Substitutions in a minibinder against a Bacillota plasmid recombination enzyme

The target is a plasmid recombination enzyme from Bacillota: MSYFFIIKMQKLKASEILEAQFHNQREGVSKTNPYIDKEKSHLNYDILNPQRIDYQEAVEKRIEKAILSKKKIRKDAVRLCEILISSEKDFFNKLSEKEIKRFFMKGLEFLQKRYGAENIIYATVHYDEKTPHMHVGFVPITEDFRLNANDIFTRLNLVMLQDDLLIHLNEAGFVLKRSVSGNREELAKMFF

The starting binder has the sequence: DKKLLKKFKKFYKKDGDKYPNPLEAFEAFYDDFFFNSDEGAGFWFTLELILPSAILFFRLMRQ

Predicted starting complex, target first:
């Protein structure tokens, strides 16, 4: 039996980073999310960060190191992109704790290779909601060292991301499927 | 999401008659909101909903 692979994306401007931090690290707003099971929050972890981090500080540090242009970055530029990886509840119910950790580790490995490990700020796994899922946040730095989310997340890139990540997870032994609408072969025919 | 639906209703009132049905209008809105709108920042997007519209769009552009 194969289960649907779930992937979601969010683009965040500077003003939206703090809310993402509070949500992902379970800070300061715990009384506003009724779907969080507080008794399970201790099961949450971050693959990259053994302790909480300051998202805005980490993002600015990466931008400062990587962006060589003295040209000002727009106030409203997207500074953080977040990818959510999950599957159906029954997929996780059939896996051991060790296998679930390996699933998220394999997902992170793919994203590090594709988007640059140095650009990835966090990989937070939540167990305290309905279904296990991982939030991966990264600074959208292009290969020519510009801050530009839209040049990274083109329509073609998003199709390839979904297909290639699914293949990567399947090769790691996880039996997952996508909906019938996103076929890499069909996309190639559109461009050629 | 009530905020996303409100934005779609505004889009549909303005441009909805360009589409054969509300579902196709929504898919076009969703794609445009993700790729072309600064207001899309801070919203979660399910990639499967984007991919069908993008593939259809690219197929039409080859004609």
């Amino acid at each position: 039996m194969s289960y649907f692979f779930i992937i979601k994306m969010q683009k965040l401007k500077a003003s939206e980073i703090l809310e993402a931090q509070f949500h992902n690290q379970r800070e300061g707003v715990s009384k506003t999310n009724p779907y969080i099971d507080k008794e399970k929050s201790h099961l949450n972890y971050d693959i990259l960060n053994p302790q909480r981090i300051d998202y805005q500080e980490a993002v600015e540090k990466r931008i400062e190191k990587a962006i060589l242009s003295k040209k000002k970055i727009r106030k409203d530029a997207v500074r953080l992109c977040e990818i959510l990886i999950s599957s159906e509840k029954d997929f996780f119910n059939k896996l051991s704790e060790k296998e679930i950790k390996r699933f998220f580790m394999k997902g992170l490995e793919f994203l590090q290779k594709r988007y640059g490990a140095e650009n990835i700020i966090y990989a937070t796994v939540h167990y305290d909601e309905k279904t296990p899922h991982m939030h991966v946040g990264f600074v959208p730095i292009t290969e020519d060292f510009r801050l530009n989310a839209n040049d990274i997340f083109t329509r073609l890139n998003l199709v390839m991301l979904q297909d290639d990540l699914l293949i990567h997870l399947n090769e790691a032994g996880f039996v997952l499927k996508r909906s019938v609408s996103g076929n890499r072969e069909e996309l190639a025919k559109m461009f050629f | 999401d009530k905020k996303l639906l409100k934005k779609f209703k505004k889009f549909y009132k303005k441009d909805g008659d360009k589409y054969p049905n509300p579902l196709e209008a929504f898919e076009a809105f969703y794609d445009d909101f993700f790729f072309n709108s600064d207001e899309g920042a801070g919203f979660w997007f399910t990639l499967e909903l984007i991919l069908p519209s993008a593939i259809l769009f690219f197929r039409l552009m080859r004609q």

All structures and binding effects described here are computed, so however plausible, they remain unmeasured predictions.

The first design makes E24D in helix 2 of the starting binder, which has no reliable placement on the target and thus no assignable contacts. Predicted binding is essentially unchanged, and the start remains the running best. D24 forms no lasting contact with the target.

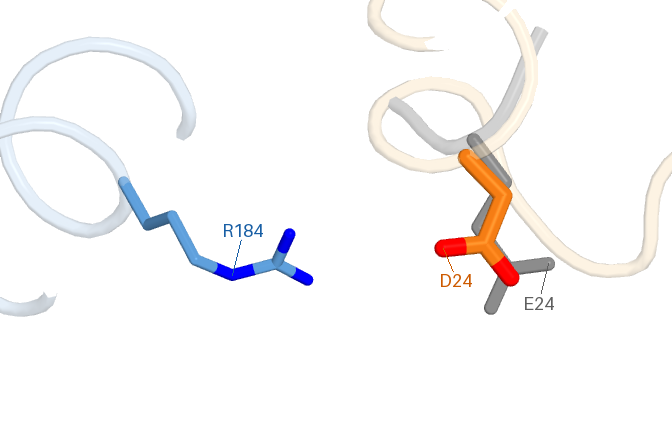
E24D is shown near target R184, with the old side chain in gray, the new one in orange and the target residue in blue. Here and below, any dashes link polar atoms that lie close in one sampled model; the text goes by what most predictions agree on, which may be fewer bonds.

F45K replaces a binder loop phenylalanine whose contacts are likewise unknown. The design is predicted to bind more weakly and is dropped. Its placement is also uncertain, so contacts cannot explain the loss.

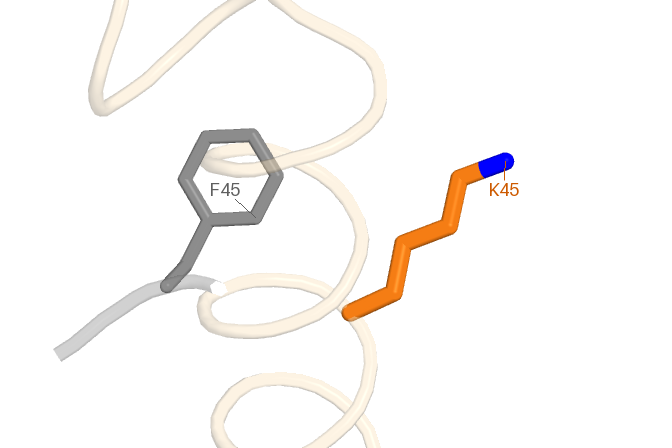
F45K is shown with the old binder laid onto the new pose and no target residue close enough to draw.

The next design pairs F43Y in that loop with I50V in helix 3, both at positions without known partners. The pair is predicted to diminish binding and is discarded. No dependable pose emerges, and the effects of the added hydroxyl and the smaller aliphatic side chain cannot be separated.

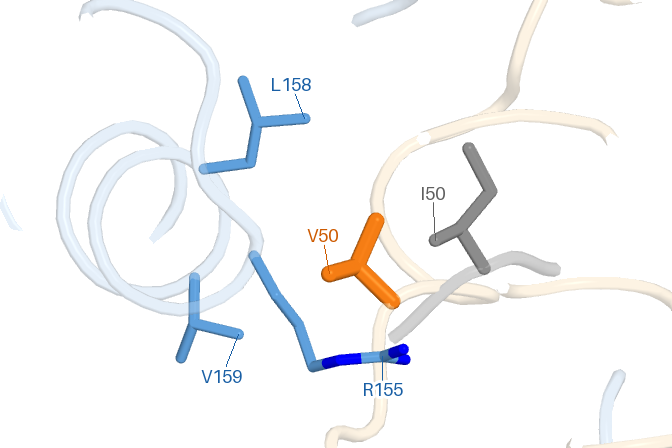
I50V is shown with target R155, L158 and V159.

W44S exchanges a loop tryptophan, its contacts undefined, for a small polar residue. This binder is predicted to bind more weakly, so W44 stays. The pose remains unsettled, though losing a large aromatic surface plausibly removes useful packing.

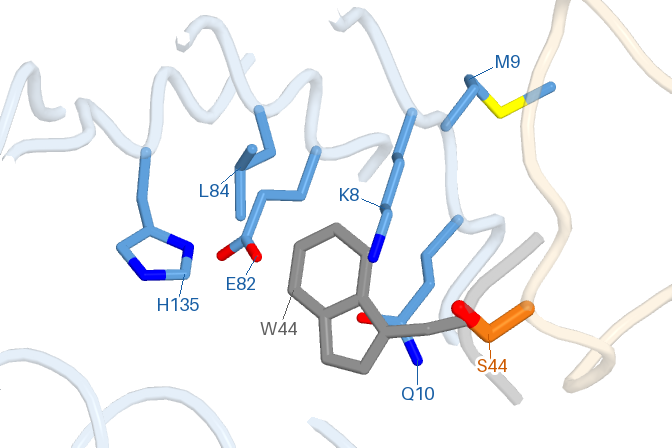
W44S is shown with target K8, M9, Q10, E82, L84 and H135.

F45W enlarges a loop aromatic while R59H alters helix 4, and neither old residue has an assignable partner. Together they are predicted to diminish binding and are left behind. Without a trustworthy pose or separate tests, neither can be blamed.

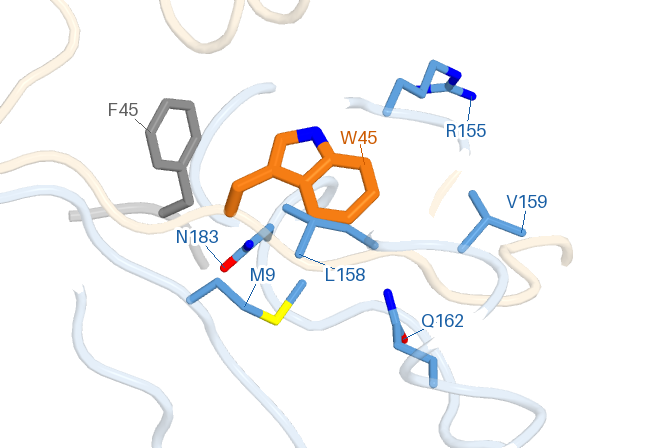
F45W is shown with target M9, R155, L158, V159, Q162 and N183, with the old binder laid onto the new pose.

R59L alone makes that same helix 4 position hydrophobic. The design is predicted to bind about as tightly as the start, which remains the running best. Its placement is still unresolved.

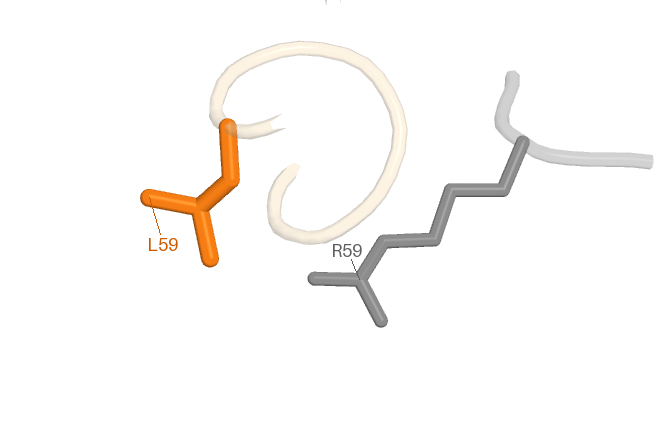
R59L is shown with the old binder laid onto the new pose and no target residue within drawing range.

K3E in helix 1 and L49E in helix 3 introduce glutamates where the old contacts are unknown. This design is predicted to bind more tightly and becomes the running best. The binder now adopts a credible pose, yet neither glutamate touches the target consistently. Added negative charge may suit a site rich in lysine and arginine, but neither substitution can be credited alone.

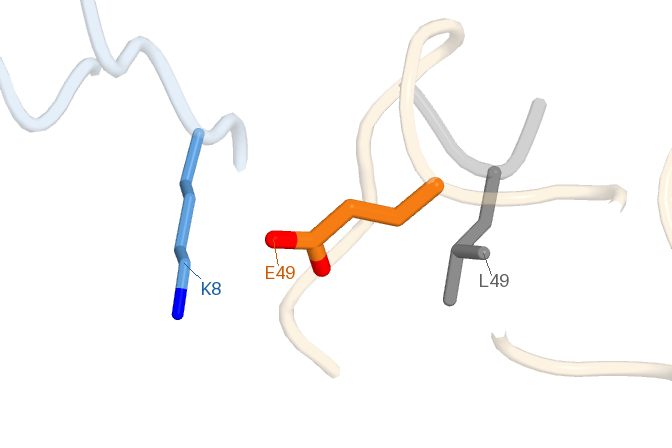
L49E is shown with target K8.

On this background, S37T and D38E alter adjacent loop residues. Binder S37 has a backbone hydrogen bond with target K11, while binder D38 forms a salt bridge with target R74, rests against V78 and hydrogen-bonds to N150. The pair is predicted to diminish binding and is not kept. The pose becomes uncertain again, suggesting that this loop is sensitive to added branching, added length or both.

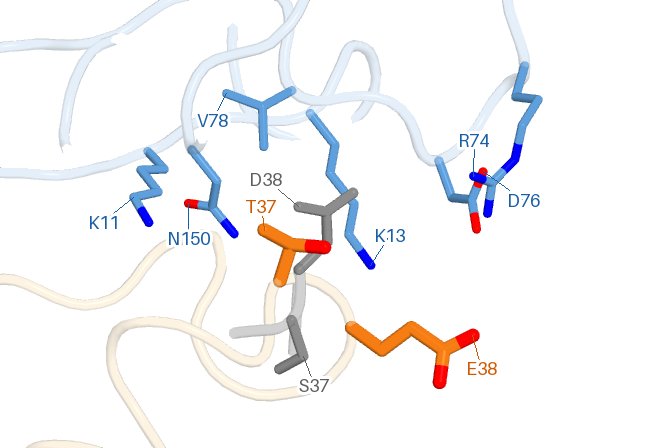
S37T and D38E are shown with target K11, K13, R74, D76, V78 and N150.

E24L and I50R change residues that only graze target R184 and R155, respectively. The design is predicted to bind far more weakly and is dropped. It has no reliable pose. Removing an acid and adding a base near target arginines could be electrostatically unfavorable, although the individual effects are unknown.

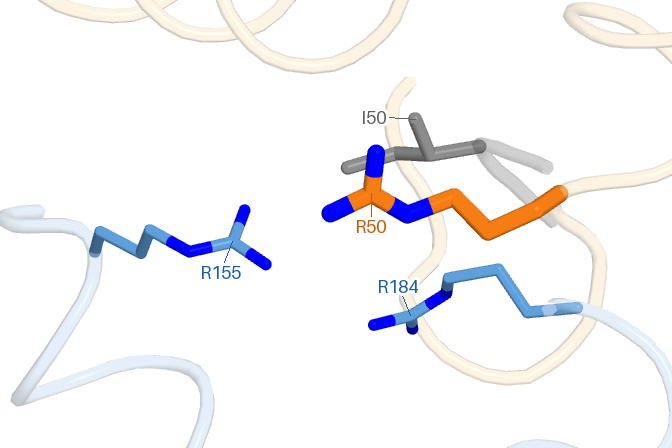
I50R is shown with target R155 and R184.

R59Q replaces an arginine that now lies against target F191. Predicted binding hardly moves, and R59 is retained. Q59 has no persistent contact, so the F191 contact appears dispensable, consistent with the neutral result for leucine.

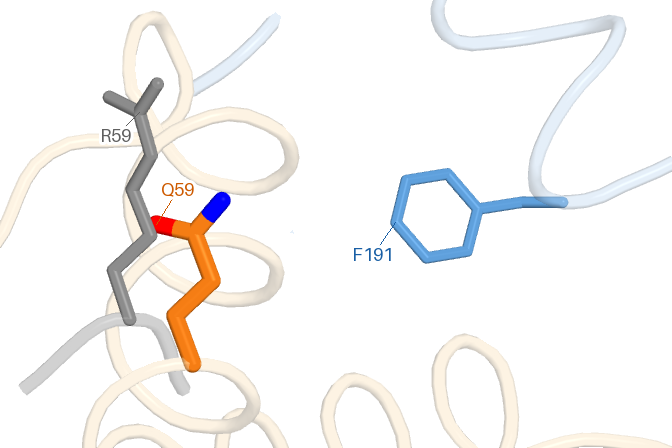
R59Q is shown with target F191.

P52N replaces a loop proline that just brushes target S181. It is predicted to boost binding greatly and joins the running best. N52 hydrogen-bonds to the backbone of target G182, and binder F34 gains packing against target M9, K11 and L158. Meanwhile, binder L23 leaves target F192, and binder S37 and D38 lose their hydrogen bonds to target K11 and N150. The gain may reflect both the new hydrogen bond and a reseating of the binder once proline's backbone constraint is lifted.

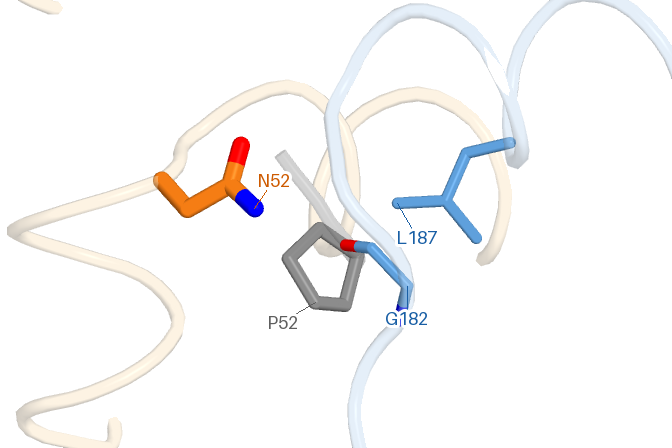
P52N is shown with target G182 and L187, with the old binder laid onto the new pose.

W44N removes an indole that lies across target strand residues K8, M9, Q10, E82, L84 and H135. The resulting binder is predicted to bind far more weakly, and W44 is kept. No dependable pose survives. Asparagine, like serine, is probably too small and polar to cover this broad patch.

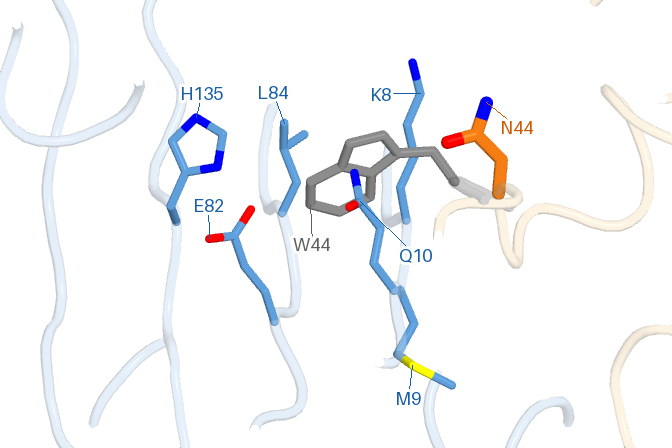
W44N is shown with target K8, M9, Q10, E82, L84 and H135.

E27N changes a helix 2 glutamate that leans on target R184 and forms a salt bridge with it. Binding is predicted to stay about level, so the running best stands. N27 makes no steady contact, and binder L51 loses its packing against target R155. The salt bridge seems expendable, perhaps because binder E24 also pairs with target R184.

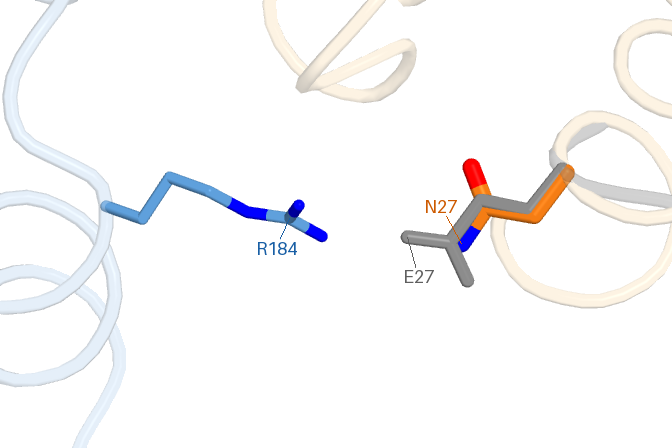
E27N is shown with target R184.

E27W replaces the same partner of target R184 with a bulky aromatic. This substitution is predicted to diminish binding sharply and is rejected. W27 finds no stable partner, and binder F34 loses target M9, K11 and L158. Binder F45 picks up target M9 and L158, and binder D38 regains its hydrogen bond to target N150. Since asparagine is tolerated, a rearrangement caused by bulk is a likelier explanation than the missing charge.

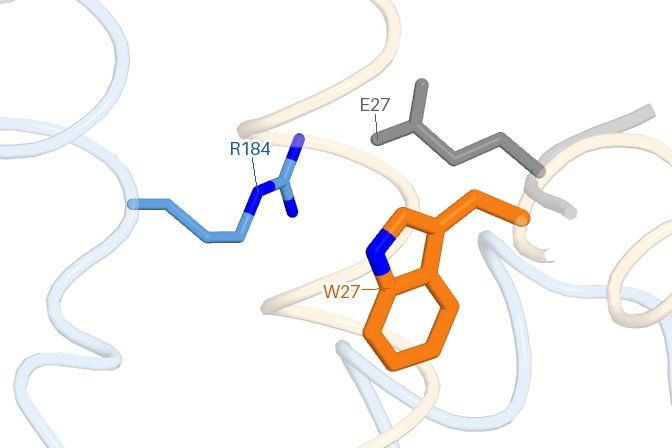
E27W is shown with target R184.

F35L shrinks a helix 2 residue nestled against target T154, R155 and L158. The design is predicted to bind more weakly, so F35 stays. L35 reaches only target R155, and binder F34 again loses its packing. New contacts from binder D38, F45 and E48 to target N150, M9 and Q162, respectively, do not compensate. The larger ring probably both covers its own patch and helps seat its neighbor.

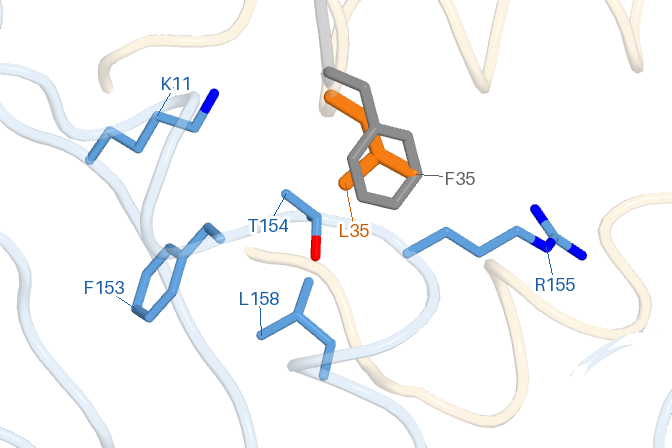
F35L is shown with target K11, F153, T154, R155 and L158.

E24D is tried again, now that E24 forms a salt bridge with target R184. Here it is predicted to boost binding and is carried forward. D24 keeps the bridge, while binder E27 and L51 lose packing against target R184 and R155. The shorter acid may hold the bridge with less flexibility, an advantage that the poorly placed starting binder perhaps could not use.

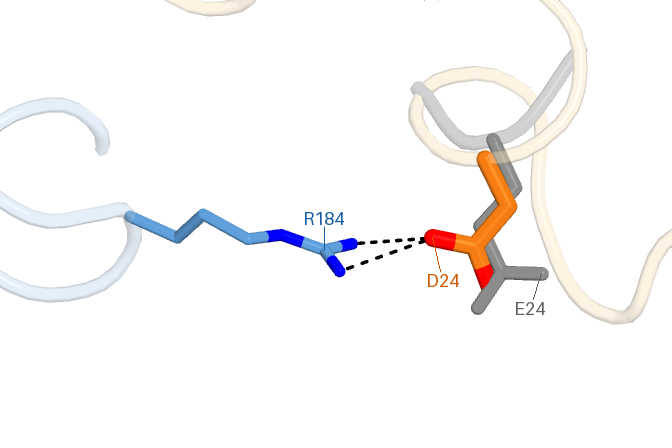
E24D is shown with target R184.

Y30F removes the hydroxyl from a helix 2 residue with no consistent target contact. The design is predicted to bind more tightly and becomes the running best. F30 has no steady partner on the target either, so contacts do not explain the gain.

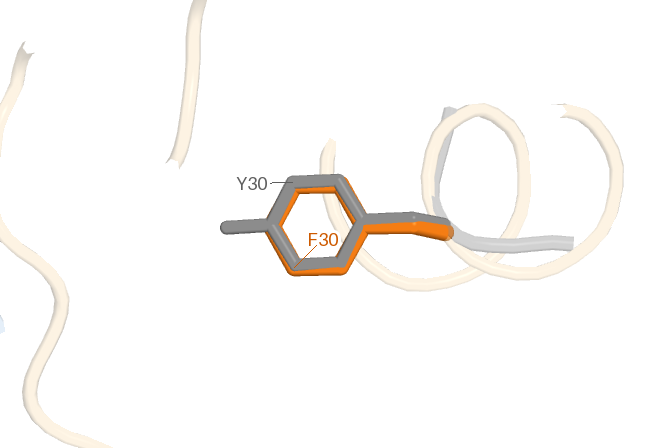
Y30F is shown with no target residue near enough to draw.

The best design overall carries K3E, E24D, Y30F, L49E and P52N. It has a confidently modelled interface and is predicted to bind far more tightly than the start. Its sequence is: DKELLKKFKKFYKKDGDKYPNPLDAFEAFFDDFFFNSDEGAGFWFTLEEILNSAILFFRLMRQ

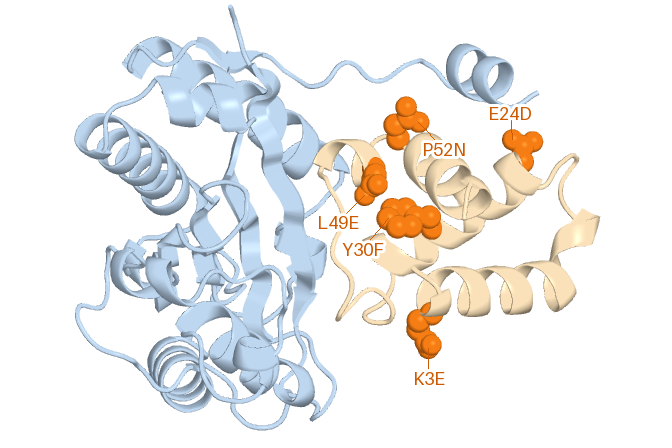
The whole final complex is shown with the target in pale blue, the binder in pale orange and side chains that differ from the start as orange spheres.

For this target, the predictions favor large aromatic anchors on the binder: W44 across the target's strands, F35 against target T154, R155 and L158, and F34 against target M9, K11 and L158. Binder L47, I50 and L51 add aliphatic packing around target L158, while the backbones of binder G42, F45 and L47 pair with those of target K11, M9 and I7. Binder acids meet the target's arginines, with D24 and E27 at R184, D31 at R155 and D38 at R74. Several of these roles rest on the modelled structure alone. Single substitutions favor asparagine over proline at binder position 52, phenylalanine over tyrosine at 30 and, once the pose is established, aspartate over glutamate at 24. Position 59 appears tolerant.

The predictions argue against small polar residues at binder position 44, lysine at 45, leucine at 35 and tryptophan at 27. They also disfavor S37T with D38E, E24L with I50R, F43Y with I50V and F45W with R59H, though only as pairs. Changes that unseat binder F34 deserve caution, because they accompany weaker predicted binding even when new contacts appear elsewhere.